# Mutating a helical minibinder against a DUF3795 domain-containing protein

The target is a cysteine-rich protein containing a DUF3795 domain, and the binder is a 63-residue miniprotein that meets it with two helices.

Target sequence: MGLEELKELKELTAPCGLDCFNCPFYLANDNEELRKQIQAGALSGGYTLSEGEAVCKGCRRENGLIPIRRTHELGLCKVYKCISLKDIESCADCSDFPCDNLHPWADLASVVPHNTKVYNLALIRKMGLEKWAQEKAKSVRETYFNHKFDI

Starting binder: DEEEEEVLEFMAKFYFDRAEKLFKVLKKVEDKKDKKKLKKRIKIDLKIFFFNKRKLLKIKIDN

Here is the predicted structure of the unmutated complex.
Amino acid sequence: MGLEELKELKELTAPCGLDCFNCPFYLANDNEELRKQIQAGALSGGYTLSEGEAVCKGCRRENGLIPIRRTHELGLCKVYKCISLKDIESCADCSDFPCDNLHPWADLASVVPHNTKVYNLALIRKMGLEKWAQEKAKSVRETYFNHKFDI
Amino acid sequence: DEEEEEVLEFMAKFYFDRAEKLFKVLKKVEDKKDKKKLKKRIKIDLKIFFFNKRKLLKIKIDN
Repeated sequence: MGLEELKELKELTAPCGLDCFNCPFYLANDNEELRKQIQAGALSGGYTLSEGEAVCKGCRRENGLIPIRRTHELGLCKVYKCISLKDIESCADCSDFPCDNLHPWADLASVVPHNTKVYNLALIRKMGLEKWAQEKAKSVRETYFNHKFDI
Repeated sequence: DEEEEEVLEFMAKFYFDRAEKLFKVLKKVEDKKDKKKLKKRIKIDLKIFFFNKRKLLKIKIDN
């Protein structure tokens, strides 16, 4: 992987272990049809998302205030604030890993009982950022966010 | 895949151990609201434990 690709990979991997480079909200910046699909899906679920809320550049590029946090005045992401105060780049580098700030609030824990944030960070700690991004990130998202586990 | 198995074992052990620790704390909690919140956390931790344990078992069976 080249130097520019590695820099972009680091910027598009959230401190909490989310793969922004595979996230529909990130991809929607360059895909109007996907953005409209996101807005339609939210509306069918009872939420109205504006055009600006249906895209995201990733929390590192958005300085911890992704669009929905800005428009709803939710403040800084707790994880982003924490890694800034500890002067570390990621929760993968934290001596207190894993902690309650990584608890799955929005990760479908009631339907799919997993914690993809901690899982991704654990993979990154074991195999490194590049190998995880190339070999695991997409399959983790596909398995844990988009598919029912029939185990 | 050795790395994935190690992570699944880590996930299972961590969340089982945390559920056990939280259960010990639950015995000492008197406030009903705090009790309910703690029970919910324990249930979620156990669900995460079981999920990772089942996935680990499936990998071992397939190998």

The site combines helices and loops. Initially, binder helix 1 lies against the target's Phe97, Pro98, Val118, Tyr119, Ala122 and Leu123, with its acidic end near target Lys126, Lys131 and Lys136. Helix 2 meets target Asp100, His103, Pro113 and His114.

Every structure and binding outcome here comes from prediction, not experiment. Each design is compared with the parent sequence, which begins as the starting binder and is replaced whenever a design improves on it.

## Design 1: L8F/F51M

L8F/F51M gives a predicted loss. In the parent, Leu8 on helix 1 rests against target Tyr119, and Phe51 on helix 2 against target Pro113 and His114. The variant cannot be placed reliably, so crowding at position 8 and the loss of a ring at 51 both remain possible causes.

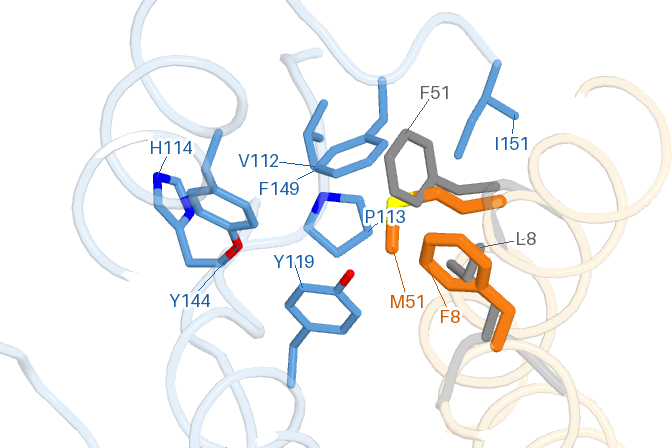
L8F/F51M near target Tyr119, Pro113 and His114, with old side chains in gray, new ones in orange and target residues in blue. The close-ups each come from a single predicted structure, whose polar contacts are dashed; the text counts only contacts that most of the models share.

## Design 2: K47W/K58N

K47W/K58N leaves predicted binding essentially unchanged. On helix 2, Lys47 touches target Pro113, whereas tryptophan reaches target Phe149 and Ile151. Binder Phe51 meanwhile leaves target His114, perhaps offsetting the new packing. Neither residue at binder position 58 makes a lasting contact. The parent stays.

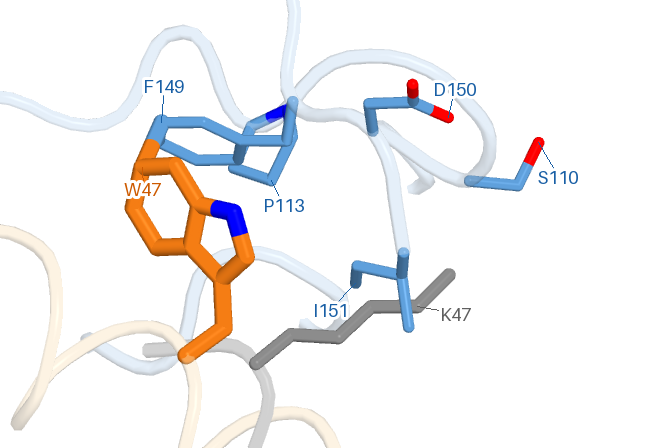
K47W with target Pro113, Phe149 and Ile151.

## Design 3: E4D/L8F

E4D/L8F is computed to be strongly unfavorable. The parent's Glu4, on helix 1, hydrogen-bonds to target Tyr119 and forms a salt bridge with target Lys136. Shortening it while enlarging Leu8 alters two neighbors of the same tyrosine, and no dependable binding mode emerges. Their separate effects are unknown.

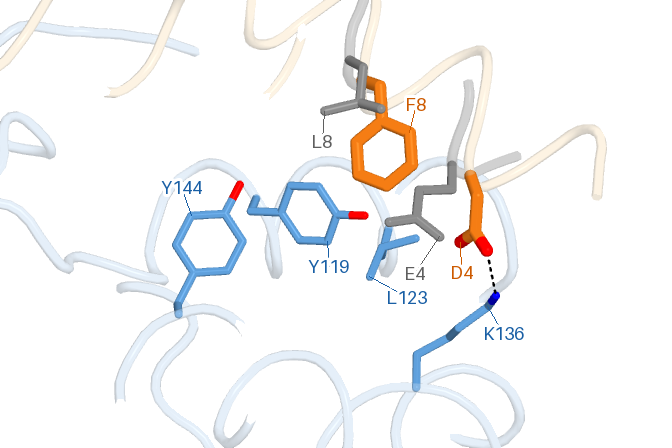
E4D/L8F beside target Tyr119 and Lys136.

## Design 4: R18Y/K55I

A large predicted loss follows R18Y/K55I. Arg18 on helix 1 pairs with target Asp100 and hydrogen-bonds to target His103, while Lys55 on helix 2 only grazes target Thr143. Tyrosine cannot supply arginine's charge, making R18Y the likelier cause, though the mutations are not separated and the variant's placement is uncertain.

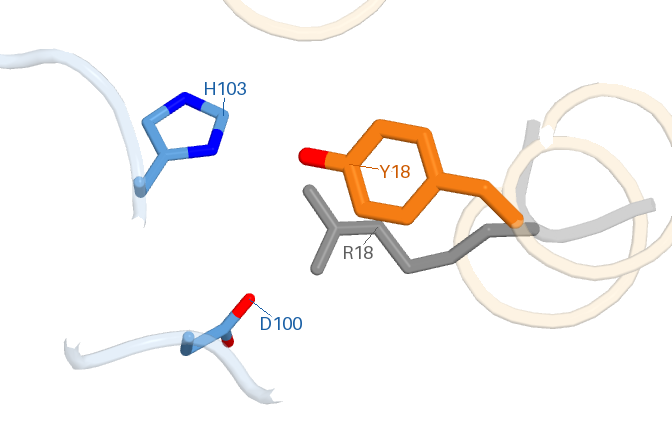
R18Y near target Asp100 and His103, with the variant overlaid on the parent's pose.

## Design 5: E6Q

E6Q is computed to be neutral. Glu6 on helix 1 both lies against target Lys126 and forms a salt bridge with it. Glutamine, similar in shape but uncharged, keeps only the packing, which suggests that this salt bridge contributes little. The parent is retained.

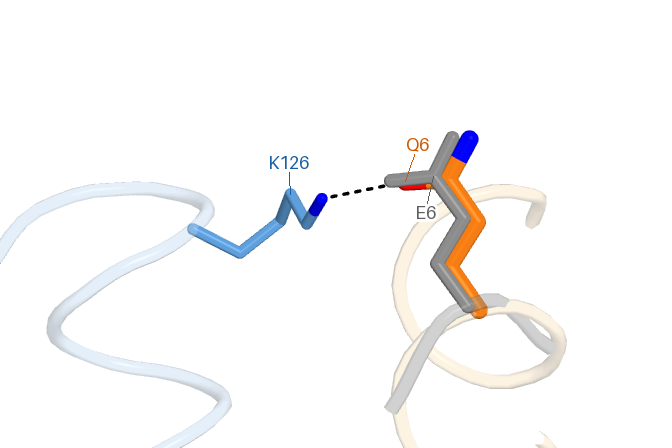
E6Q next to target Lys126.

## Design 6: N52V

N52V brings a predicted gain. Asn52 on helix 2 just brushes target Tyr119, and valine has no persistent target partner, so direct contacts do not explain the result.

The interface adjusts elsewhere. Binder Glu4, Ile44 and Lys47 gain packing against target Lys136, Trp105 and Ile151, respectively. Glu4 gives up its hydrogen bond to target Tyr119, and binder Phe10 leaves target Pro98 and Ala122. The benefit may come from how the helices settle. N52V enters the parent sequence.

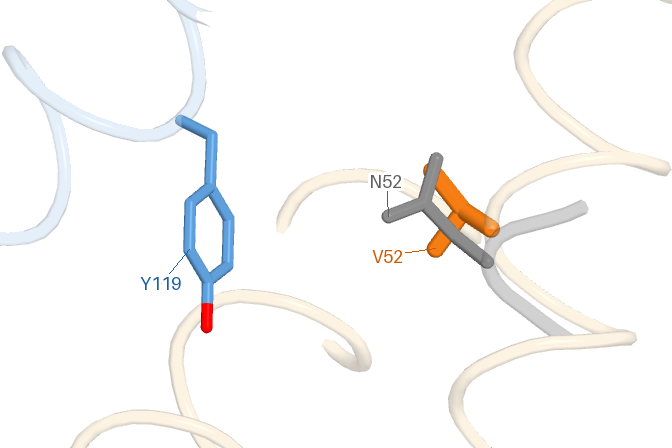
N52V near target Tyr119.

## Design 7: E4D

On its own, E4D produces a large predicted loss. In the current parent, Glu4 lies against target Lys136 and Tyr144, with a salt bridge to the first and a hydrogen bond to the second. Asp4 instead engages target Leu123 and Lys126 and makes a backbone hydrogen bond with target Tyr119. The charge is the same, so glutamate's extra methylene, and the reach it provides, appears to matter.

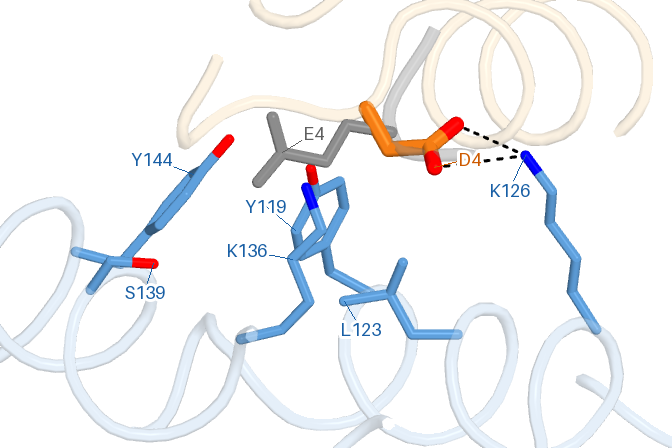
E4D among target Tyr119, Lys126, Lys136 and Tyr144.

## Design 8: E4D/Y15E

E4D/Y15E is computed to be highly unfavorable. Asp4 keeps the salt bridge to target Lys136 and hydrogen-bonds to target Tyr119, but loses target Tyr144. Further along helix 1, Tyr15 only skims target Pro98 and Val118, whereas Glu15 hydrogen-bonds to target Asn115. The binder shifts, and its Lys47 leaves target Ile151. E4D alone could account for the loss, and preserving its salt bridge does not rescue it.

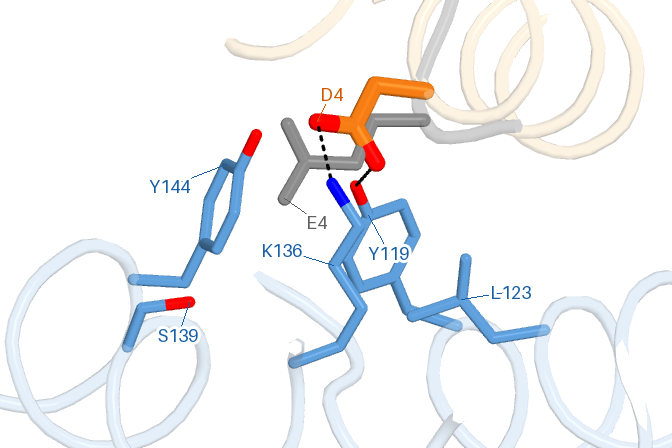
E4D with target Tyr119, Lys136 and Tyr144.

## Design 9: V7A/F51V

For V7A/F51V, the predicted loss is large. Val7 on helix 1 nestles among target Tyr119, Ala122 and Leu123, and alanine no longer reaches the tyrosine. Binder Phe51, now against target Phe145 and Phe149, keeps only Phe149 when reduced to valine. Both mutations remove nonpolar bulk and probably leave the interface underfilled, although their shares cannot be separated.

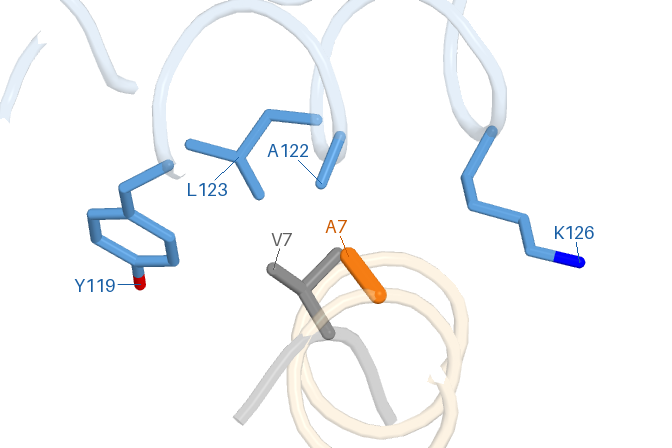
V7A facing target Tyr119, Ala122 and Leu123.

## Design 10: E4I/K47R

E4I/K47R leads to a steep predicted loss. Isoleucine can form neither Glu4's salt bridge with target Lys136 nor its hydrogen bond with target Tyr144. Arginine retains the charge of Lys47, which lies against target Trp105 and Ile151. The modelled complex is too uncertain to interpret, but the sensitivity of position 4 makes E4I the stronger suspect.

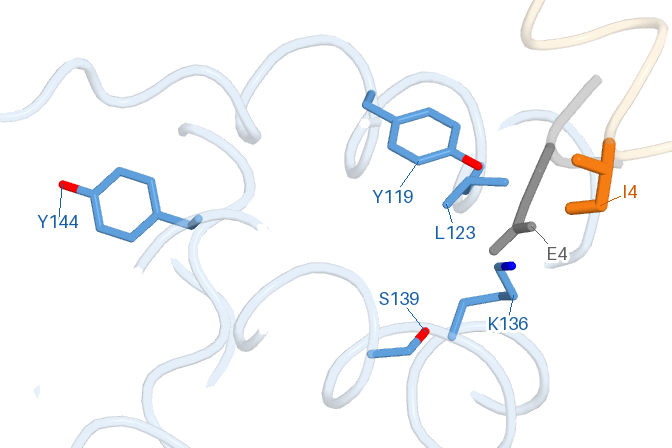
E4I near target Tyr119, Lys136 and Tyr144.

## Design 11: E3D/F10W

E3D/F10W is computed to be favorable. On helix 1, Glu3 touches target Lys126 and Met127, while Asp3 gives up the methionine and forms a salt bridge with the lysine. Binder Phe10 contacts only target Phe97, but tryptophan spans Phe97, Pro98 and Ala122. Its broader ring plausibly covers this nonpolar patch better, though either mutation could supply the gain. Both are carried forward.

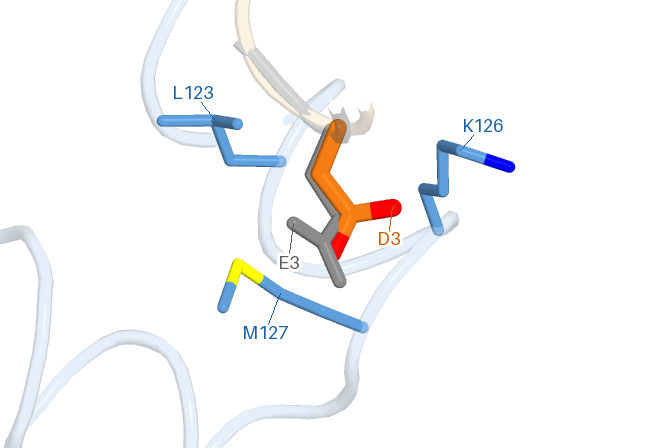
E3D beside target Leu123, Lys126 and Met127.

## Design 12: E6Q/I48W

With E6Q/I48W comes a large predicted loss. Glutamine removes the charge that pairs Glu6 with target Lys126, a change tolerated in an earlier parent. Ile48 on helix 2 sits against target Pro104, where tryptophan may be too bulky. That explanation is tentative, because the variant finds no trustworthy placement.

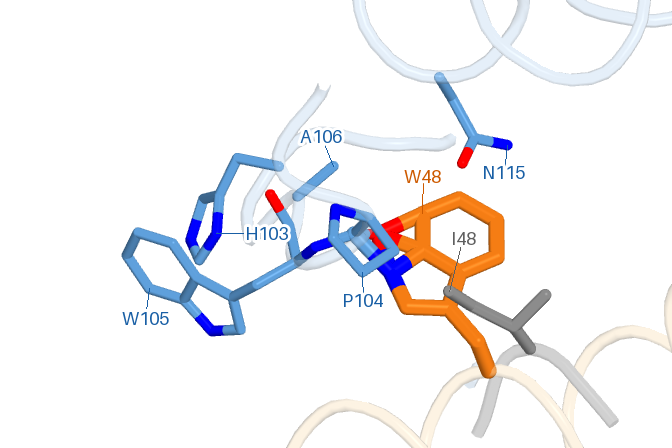
I48W near target His103, Pro104 and Trp105.

## Design 13: F51K

F51K is computed to be unfavorable. In this parent, Phe51 lies against target Tyr144 and Phe149. Lysine loses both and makes only glancing contact with target Asp150 and Ile151, while binder Asp3 loses its salt bridge to target Lys126. A flexible, charged side chain seems a poor substitute for a nonpolar ring among these aromatics.

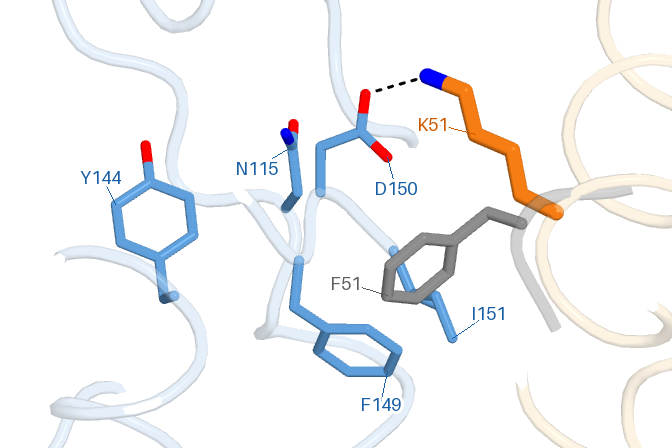
F51K with target Tyr144, Phe149, Asp150 and Ile151.

## Design 14: E6D/K55F

E6D/K55F yields a predicted gain. Asp6 preserves Glu6's packing and salt bridge with target Lys126. Binder Lys55 touches target Tyr144, and phenylalanine extends that contact to Thr143 and His147. Binder Phe51 also gains target His147, and binder Arg18 hydrogen-bonds to the backbone of target Pro98, although Asp3 loses its salt bridge.

The enlarged aromatic cluster is a plausible explanation, but K55F is not tested alone. Both mutations join the parent sequence.

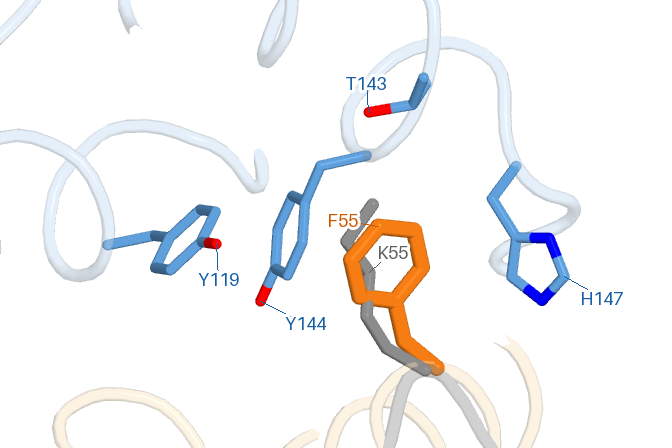
K55F against target Thr143, Tyr144 and His147.

## Design 15: K47Y/R54V

The result of K47Y/R54V is a predicted loss. Tyr47 keeps Lys47's contact with target Trp105 and adds target Ile151. Further along helix 2, Arg54 lies against that isoleucine, whereas valine touches target Phe149 instead. Both changes also remove positive charge near the target's acidic C-terminal end, which may matter, but the contacts offer no clear explanation.

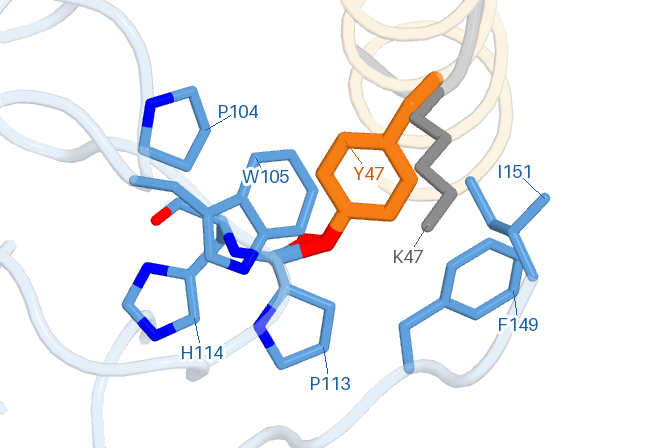
K47Y near target Trp105 and Ile151.

## Design 16: F50Y/R54Q

F50Y/R54Q makes no appreciable predicted difference. Phe50 and Arg54 on helix 2 both rest against target Ile151. Tyr50 loosens its contact, while Gln54 maintains its own. This edge of the interface appears to accept polar substitutions, and the charge at binder position 54 seems dispensable here. The parent is kept.

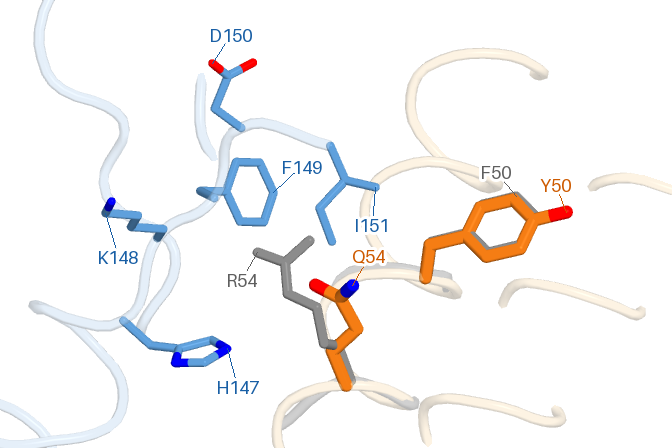
F50Y/R54Q around target Phe149 and Ile151.

## Design 17: F14Y/F55R

F14Y/F55R is computed to be very unfavorable. On helix 1, Tyr14 keeps Phe14's contact with target Pro98 and hydrogen-bonds to its backbone, while binder Arg18 loses its own bond there. Arg55 retains target Thr143 but loses Phe55's contacts with target Tyr144 and His147. Binder Phe51 also leaves that histidine. The new hydrogen bond may merely replace an old one as the aromatic cluster weakens.

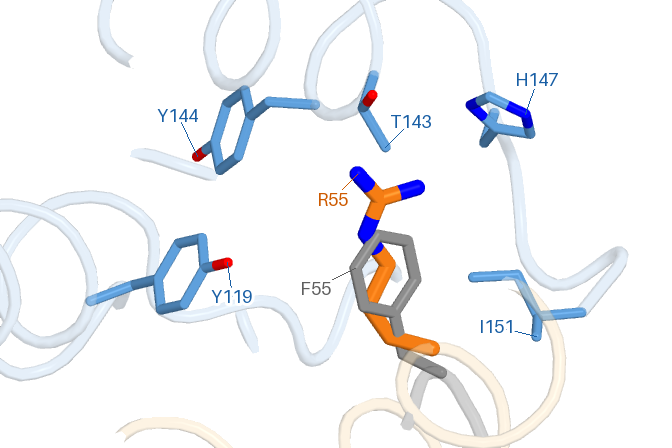
F55R beside target Thr143, Tyr144 and His147.

## Design 18: F51Y/F55R

F51Y/F55R results in a predicted loss. The parent's Phe51 contacts target Tyr144, His147, Lys148 and Phe149, but tyrosine keeps only Phe149. Arg55 holds target Tyr144 and loses Thr143 and His147. Binder Asp3 regains its salt bridge to target Lys126, which does not compensate. Making both positions more polar probably loosens the cluster, although neither mutation is isolated.

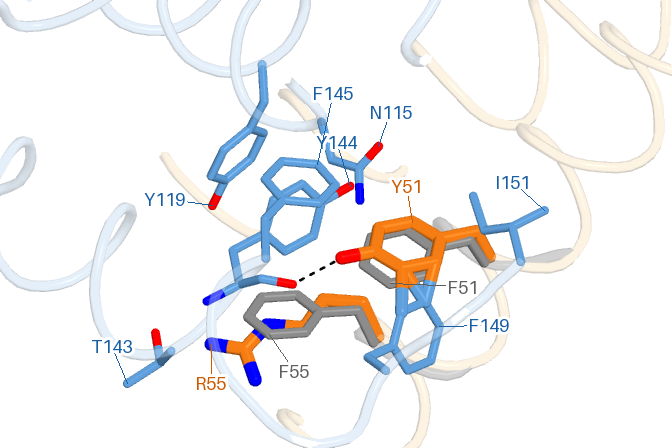
F51Y/F55R among target Thr143, Tyr144 and Phe149.

## The resulting binder

Design 14 is the best overall, carrying E3D/E6D/F10W/N52V/K55F. Its interface is modelled with confidence and represents a large predicted gain over the starting binder.

Final sequence: DEDEEDVLEWMAKFYFDRAEKLFKVLKKVEDKKDKKKLKKRIKIDLKIFFFVKRFLLKIKIDN

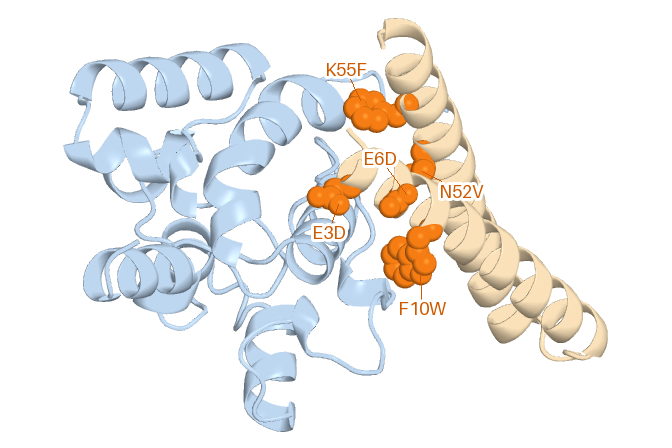
The whole final complex, with the target in pale blue, the binder in pale orange and side chains that differ from the start as orange spheres.

## What this target wants from a binder

On helix 1, the predictions favor a well-filled nonpolar face. Binder Val7, Leu8 and Met11 surround target Tyr119, while Trp10 covers target Phe97, Pro98 and Ala122, with binder Phe14 alongside. Glutamate is preferred at binder position 4, near target Tyr119 and Lys136. Binder positions 3 and 6 accept aspartate beside target Lys126, although charge at 6 appears optional. Binder Arg18 and Arg41 supply positive partners for target Asp100.

On helix 2, the predictions favor phenylalanines at 51 and 55, against the target stretch from Thr143 to Phe149. Isoleucine at 48 fits against target Pro104, and valine is preferred to asparagine at 52, apparently for indirect reasons. Binder positions 50 and 54 tolerate some polar changes.

The clearest changes to avoid, each unfavorable in prediction on its own, are shortening Glu4 and putting lysine at 51. Evidence from paired mutations also cautions against shrinking Val7, enlarging Leu8 or Ile48, removing Arg18's charge and placing arginine at 55.